# Antibody variants against a putative pterin-4-alpha-carbinolamine dehydratase

The target is a putative bacterial pterin-4-alpha-carbinolamine dehydratase.

Target sequence: MDHPLKKEELNDAVKILPGWDYLEGRLCSEFQFKNFVQAFSFMTAVALEAEKMNHHPDWSNSFNVVRINLVSHDSDCVTDKDILLARKIQQLATVYQD

Starting Fv (heavy chain H: and light chain L:, each numbered sequentially): VH: EVQLVESGGGLVQPKGSLKLSCAASGFILSHYIMNWVRQAPGKGLEWVARIYFKSNNYVTYYADSVKDRFTISRDDSQSMLYLQMNNLKTEDTAMYYCVRFSYAYWGQGTSVTVSS VL: DIQMTQSPASLSASVGETVTITCRASGNVGSWLAWFQQKQGKSPQLLVYNAKYFRDGVPSRFSGSGSGTQYSLKINSLQPEDFGSYYCQHTLGPPYTFGGGTKLEIK

Predicted structure:
């Protein structure tokens, strides 16, 4: 179930999301890797998680940098699905940056 | 409330050195990518440097104009960001801003003047 | 590296006019573009991120558009508080270059 987060819930959630800014209904992040292979492998892993959740990022890649924005388009705000996906993305980044 | 407060600016001679500080409060600095941006008097904005945090092994990037002369660093335990500036040139004269990742949060700036 | 070419460099306009500031990137920035406003003697303020998402408190008379290499910031019905300098910046990847700026002056 998609639950829009109230302001206080958002503040608490962001405290446990290293590397994510909250901007007017969007969660924003940037990840850097050694090379394109690692960046693309990371994106592939994220894509599989996103598809499993049926919840997809707005993102792009340039060489070894990946930029990600998360929002629940139906609600036009950040929901618990965005927070969950952000946490999974953070975990995957650690794996692919080793 | 997010606050970024720069300090350490001043007058310095060419080829001299200066270390700028940025005190962060109201957020967990160790969770954020941080930047320095500068603005020469009467001129536009210039991105200077970026530093990632622990999960990215503190990777840094620099503008070509400052590479090998400037070093961005951080002390997350004291919530401080730094810019060490060596071999200063008159072209480095500017207001220096501490800026959080998304560019939504800027400090007030600290002024650096490089003059003989 | 991606260079940002901003035009015009300066612009004089009267209250109530509509103005457009443009920003051209030397390569595709994929809508990873920000717009800033800077009032005299103040720090820059982020107005727009990702080409089209506005910060809270930005009046609806501001609109952002563009894609790929070409982006615009439009101000309808210009107000006295809108004068100052405007900058674009790409946020695609390092170096995170700014445009040269547009100084908007009241006629």
């Amino acid at each position: 179930m998609d639950h829009p987060l109230k302001k206080e819930e958002l503040n608490d959630a962001v405290k446990i999301l290293p590397g994510w800014d909250y901007l007017e209904g969007r969660l924003c992040s940037e990840f850097q890797f050694k090379n394109f292979v690692q960046a693309f492998s990371f994106m592939t892993a994220v894509a599989l998680e996103a598809e499993k959740m049926n919840h997809h990022p707005d993102w792009s890649n340039s060489f070894n940098v990946v930029r990600i924005n998360l929002v629940s388009h139906d609600s036009d705000c950040v929901t618990d699905k965005d927070i969950l996906l952000a946490r999974k993305i953070q975990q995957l980044a650690t794996v692919y940056q080793d | 409330e997010v606050q970024l407060v720069e300090s350490g600016g001043g007058l310095v001679q060419p080829k001299g050195s200066l270390k700028l500080s940025c005190a962060a409060s109201g957020f967990i600095l160790s969770h954020y990518i941080m930047n320095w941006v500068r603005q020469a008097p009467g001129k536009g904005l210039e991105w200077v440097a970026r530093i990632y945090f622990k999960s990215n092994n503190y990777v840094t990037y620099y503008a070509d104009s400052v590479k090998d002369r400037f070093t961005i660093s951080r002390d997350d335990s004291q919530s401080m960001l730094y810019l060490q500036m060596n071999n200063l040139k008159t072209e480095d004269t500017a207001m220096y801003y501490c800026v959080r990742f998304s560019y939504a949060y800027w400090g007030q700036g600290t002024s650096v003047t490089v003059s003989s | 590296d991606i260079q940002m070419t901003q035009s015009p460099a300066s612009l004089s306009a009267s209250v109530g006019e509509t103005v457009t500031i443009t920003c051209r990137a030397s390569g595709n920035v994929g809508s990873w573009l920000a717009w800033f406003q800077q009032k005299q003697g103040k720090s820059p303020q982020l107005l727009v991120y990702n080409a089209k998402y506005f910060r809270d408190g930005v009046p609806s008379r501001f609109s952002g558009s563009g894609s790929g290499t070409q982006y615009s910031l439009k101000i309808n019905s210009l107000q006295p508080e809108d004068f100052g300098s405007y900058y674009c910046q790409h946020t695609l990847g390092p170096p995170y270059t700014f445009g040269g700026g547009t100084k908007l002056e009241i006629k």

All structures and effects on binding described here are computed predictions, not measurements.

## Around the target's acidic residues

Q: L:R55 in CDR-L2 lies against the target's loop residue E24 and forms a salt bridge with it. What does L:R55F do?

A: It is predicted to be severely damaging, and the variant has no reliable docked arrangement. Phenylalanine cannot pair with a carboxylate, and it probably leaves the repulsion between E24 and nearby L:D56 uncompensated.

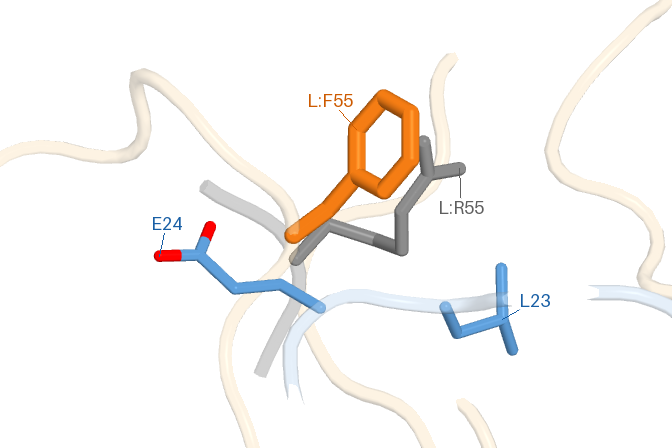
L:R55F beside target L23 and E24, with the old side chain gray, the new one orange and target residues blue. Only one of the repeated predictions is pictured each time, with dashes for its possible hydrogen bonds; the description keeps to bonds found in a majority of the models.

Q: H:R100 in CDR-H3 makes a salt bridge with target D21. How does H:R100W fare?

A: Predicted binding falls sharply, and the complex becomes uncertain. Tryptophan removes the charge and adds rigid bulk, either of which could disturb the contacts around D21.

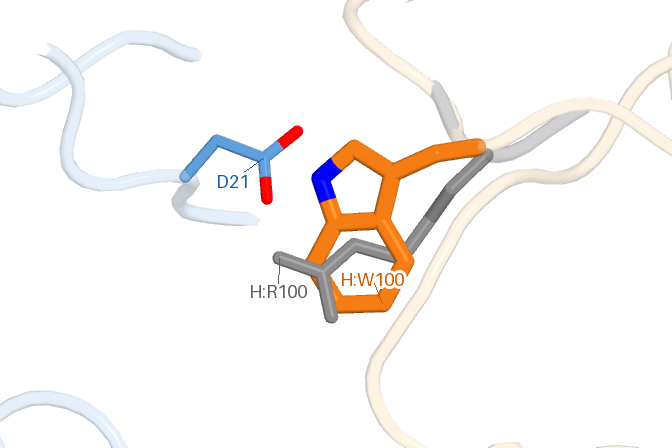
H:R100W near target D21, overlaid on the earlier design's pose.

Q: L:Y96 in CDR-L3 hydrogen-bonds to target E30. What follows from L:Y96D?

A: This variant is predicted to bind worse. Aspartate gains a salt bridge with target R67 but gives up the bond to E30. Replacing a donor with a negative charge near that glutamate may cost more than the new pair returns.

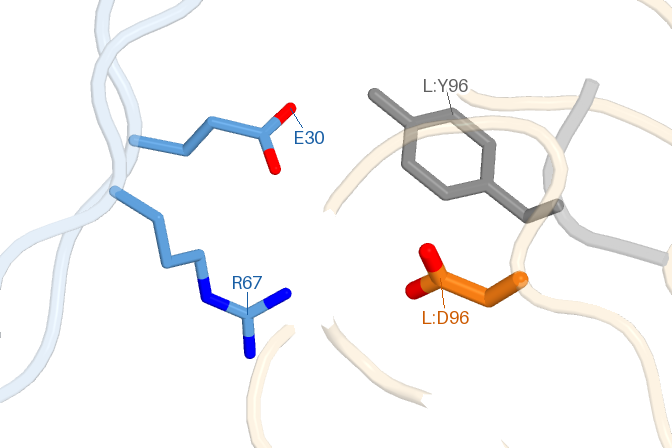
L:Y96D with target E30 and R67.

## The heavy-chain loops

Q: H:F53 in CDR-H2 rests on the target's loop residues P18 and G19. What is the effect of H:F53Q?

A: The substitution is predicted to diminish binding. Glutamine only grazes G19, and its polar amide is probably a poor partner for this small, largely nonpolar patch.

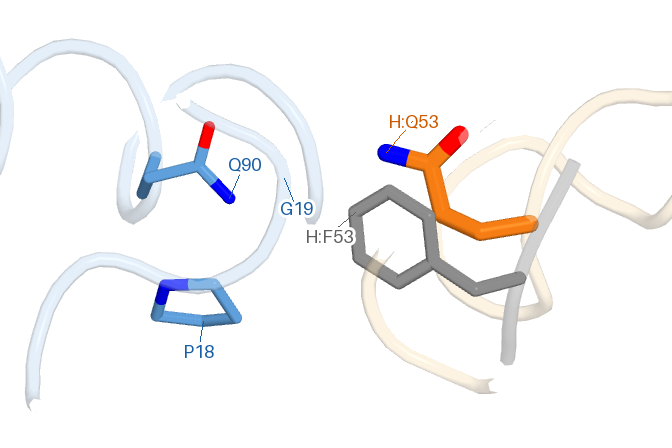
H:F53Q with target P18, G19 and Q90.

Q: H:F101 in CDR-H3 lies across the target's strand residues D21, C28, S29 and E30. What happens with H:F101E?

A: It is predicted to be highly damaging, leaving no dependable model of the complex. The likely causes are the loss of a broad packing surface and the arrival of a negative charge between two target carboxylates.

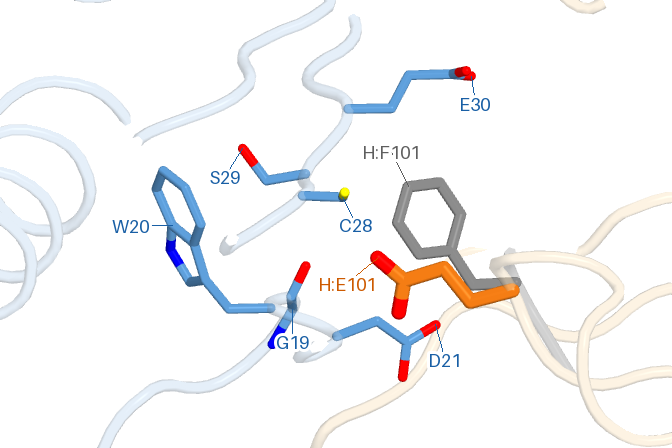
H:F101E overlaid on the earlier design's pose, with target G19, W20, D21, C28, S29 and E30.

Q: H:Y52 in CDR-H2 hydrogen-bonds to target E30 and leans against Q32. How does H:Y52H compare?

A: The variant is predicted to bind far worse and cannot be placed with confidence. Histidine is aromatic and can donate a hydrogen bond, but it may be too short to do both of tyrosine's jobs.

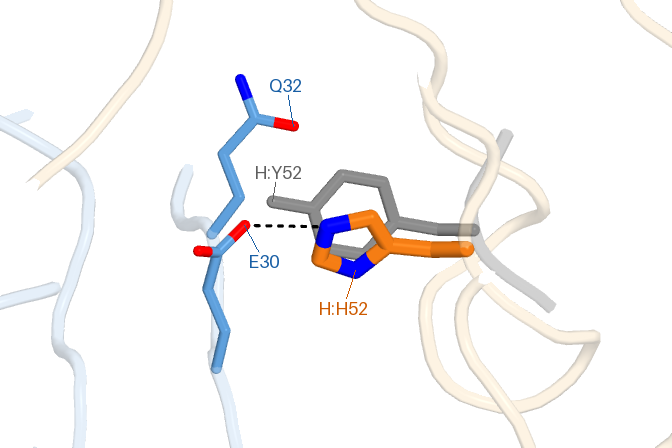
H:Y52H with target E30 and Q32.

Q: What about H:Y52K, replacing the same tyrosine beside target E30 and Q32?

A: This too is predicted to diminish binding greatly, with no settled binding mode. Lysine could in principle pair with E30, but its flexible chain probably cannot stand in for a flat ring that holds a hydroxyl in position.

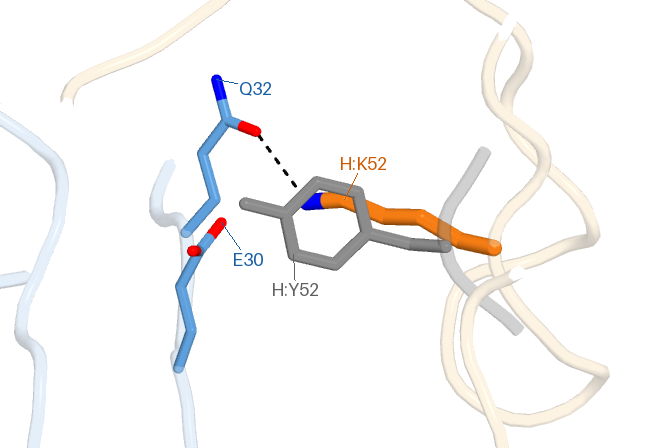
H:Y52K with target E30 and Q32.

## The light-chain loops

Q: L:W32 in CDR-L1 covers target W59, S60, R67, I68 and N69, and hydrogen-bonds to S60. What does L:W32E do?

A: It is predicted to boost binding, and the variant becomes the running best. Glutamate touches less of the target, but it keeps the S60 bond and adds a salt bridge with R67. Charge pairing seems to suit this spot better than broad aromatic coverage. Unlike L:Y96D, it reaches R67 without sacrificing a bond to E30.

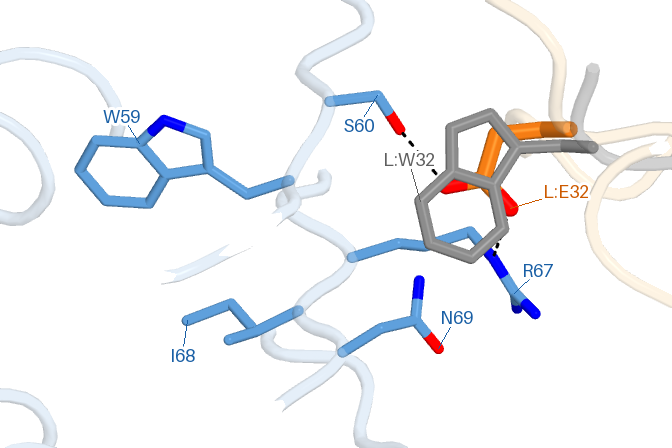
L:W32E with target W59, S60, R67, I68 and N69.

Q: L:P94 in CDR-L3 only brushes target V65. With L:W32E in place, what comes of L:P94M?

A: Binding is predicted to be worse than for the running best. Methionine finds no lasting target contact. Elsewhere, H:V59 loses touch with target Q32, while H:Y52 gains a hydrogen bond to it. Proline may matter mainly for the shape it gives the loop.

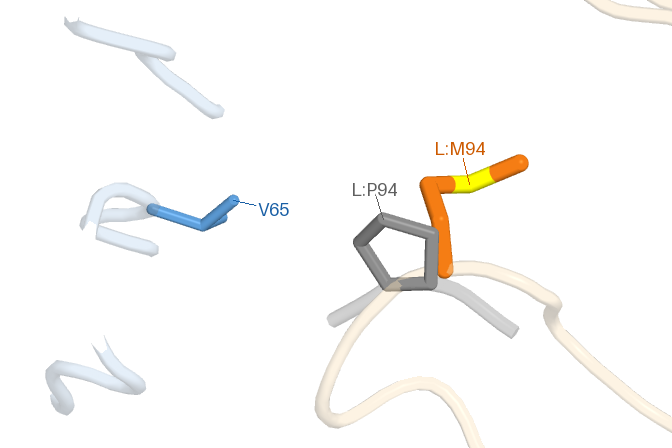
L:P94M near target V65.

Q: L:Y53 in CDR-L2 sits against target R26 and hydrogen-bonds to target D58. How does L:Y53I fare?

A: The substitution is predicted to be advantageous and joins L:W32E in the running best. Isoleucine keeps the R26 contact without the D58 bond. H:A104 now meets target L23 in place of H:S102, and L:Y49 trades contact with R26 for E24. The smaller side chain may let this region settle differently, though the contacts offer no clear explanation.

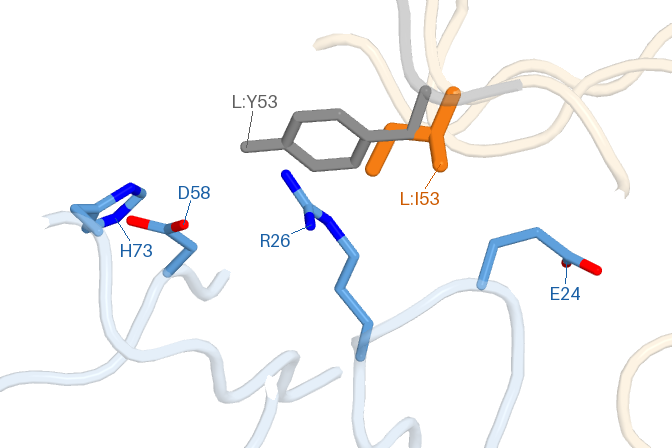
L:Y53I with target E24, R26, D58 and H73.

## CDR-H2

Q: In the running best, H:N56 hydrogen-bonds to the backbone and side chain of target Q32, and to Q97 in a target helix. What does H:N56T do?

A: It is predicted to be very damaging. Threonine loses these bonds and only skims Q97, while H:F53 comes away from target P18. A short, branched side chain probably cannot bridge the glutamines as asparagine's amide does.

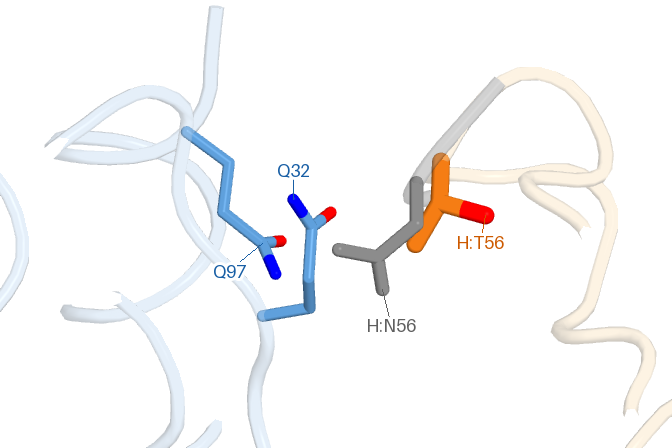
H:N56T with target Q32 and Q97.

Q: H:Y52 still bonds to target E30 and contacts Q32. What is the outcome of H:Y52R?

A: The variant is predicted to bind much worse. Yet arginine forms a salt bridge with E30, hydrogen-bonds to its backbone and keeps the Q32 contact, so the contacts alone do not explain the loss. Together with histidine and lysine, it suggests that tyrosine's particular shape matters more than an opposite charge.

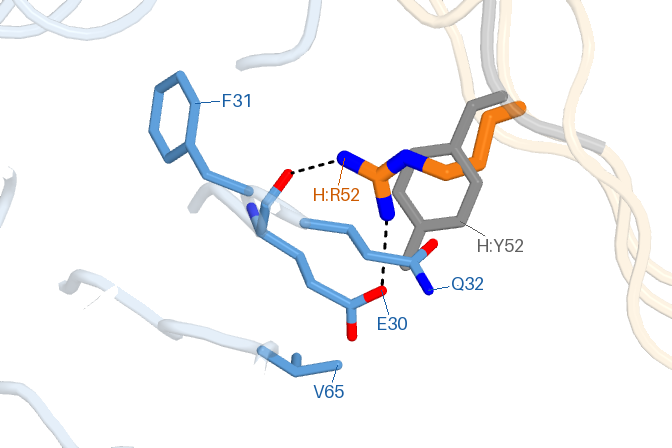
H:Y52R with target E30, F31, Q32 and V65.

Q: H:F53 lies on target P18 and G19 in the running best. What happens with H:F53L?

A: Leucine is predicted to boost binding and is carried forward. It touches P18 and G19 only lightly, but contacts appear elsewhere: H:F101 with target R67, H:S102 with L23, and L:Y49 with R26. A smaller nonpolar residue may let the antibody seat more closely. Glutamine also loosened the loop contact but ranked lower, which hints that polarity matters, although it was tried in an earlier background.

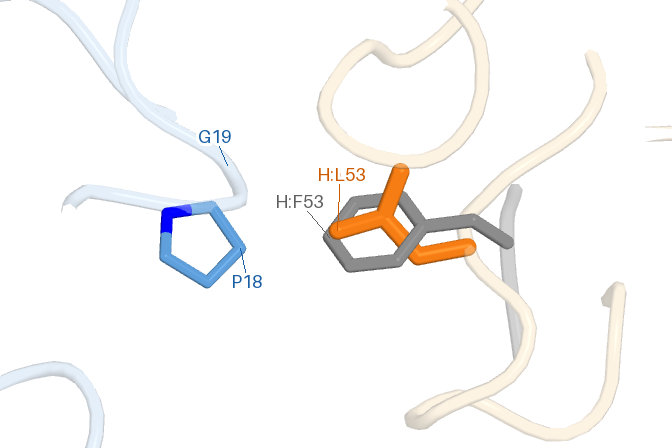
H:F53L with target P18 and G19.

## The CDR3 loops

Q: H:F101 now reaches target R67 as well as D21, C28, S29 and E30. How does H:F101V compare?

A: A large loss of binding is predicted, and no trustworthy complex emerges. Valine is nonpolar but probably too small to span these strands. Since glutamate also fares badly, the ring's broad surface appears to be what counts.

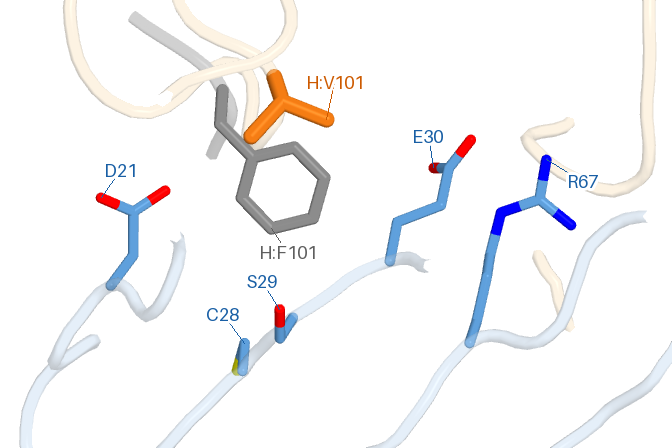
H:F101V with target D21, C28, S29, E30 and R67.

Q: L:G93 in CDR-L3 makes only glancing contact with target V65. What does L:G93S do?

A: It is predicted to diminish binding, so the running best stands. Serine makes fuller contact with V65, which does not account for the decline. The loop may need a backbone conformation that is easier for glycine.

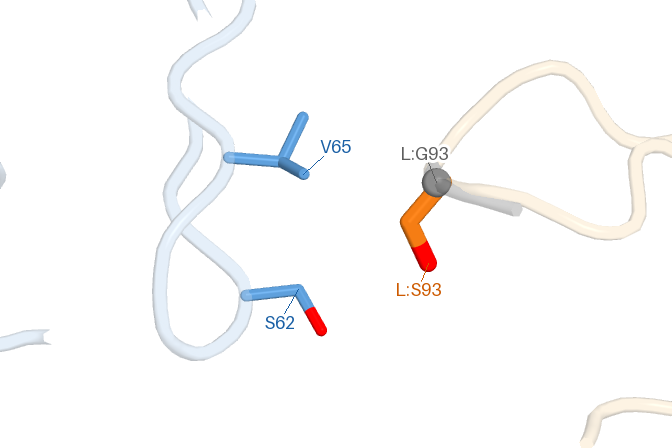
L:G93S with target S62 and V65.

## What this target favors

The best design overall is H:F53L/L:W32E/L:Y53I. Its interface is modelled with confidence, and it is predicted to bind far better than the starting Fv.

Final sequence: VH: EVQLVESGGGLVQPKGSLKLSCAASGFILSHYIMNWVRQAPGKGLEWVARIYLKSNNYVTYYADSVKDRFTISRDDSQSMLYLQMNNLKTEDTAMYYCVRFSYAYWGQGTSVTVSS VL: DIQMTQSPASLSASVGETVTITCRASGNVGSELAWFQQKQGKSPQLLVYNAKIFRDGVPSRFSGSGSGTQYSLKINSLQPEDFGSYYCQHTLGPPYTFGGGTKLEIK

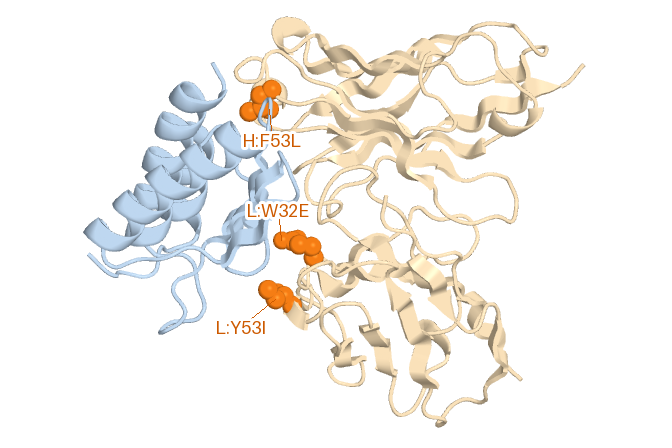
The whole final complex, with the target pale blue, the binder pale orange and the side chains that differ from the start as orange spheres.

The predictions favor a large aromatic residue at H:101, spread over the target strands from D21 and C28 to E30 and R67. They favor tyrosines at H:52 and L:96 as hydrogen-bond partners for target E30, and asparagine at H:56 near Q32 and Q97. The favored charge pairs are arginine at H:100 with target D21, arginine at L:55 with E24, and glutamate at L:32 with R67.

At the edges, medium-sized aliphatic residues are predicted to do better than the original rings: leucine at H:53 beside target P18 and G19, and isoleucine at L:53 against R26. Glycine at L:93 and proline at L:94 are favored despite scant contact, perhaps for the loop's shape.

The predictions argue against replacing those arginines with aromatics, shrinking H:101, putting acidic residues near target E30, or placing a polar amide at H:53. They also disfavor trading either E30-bound tyrosine for a charged residue, even when the trade produces a new salt bridge.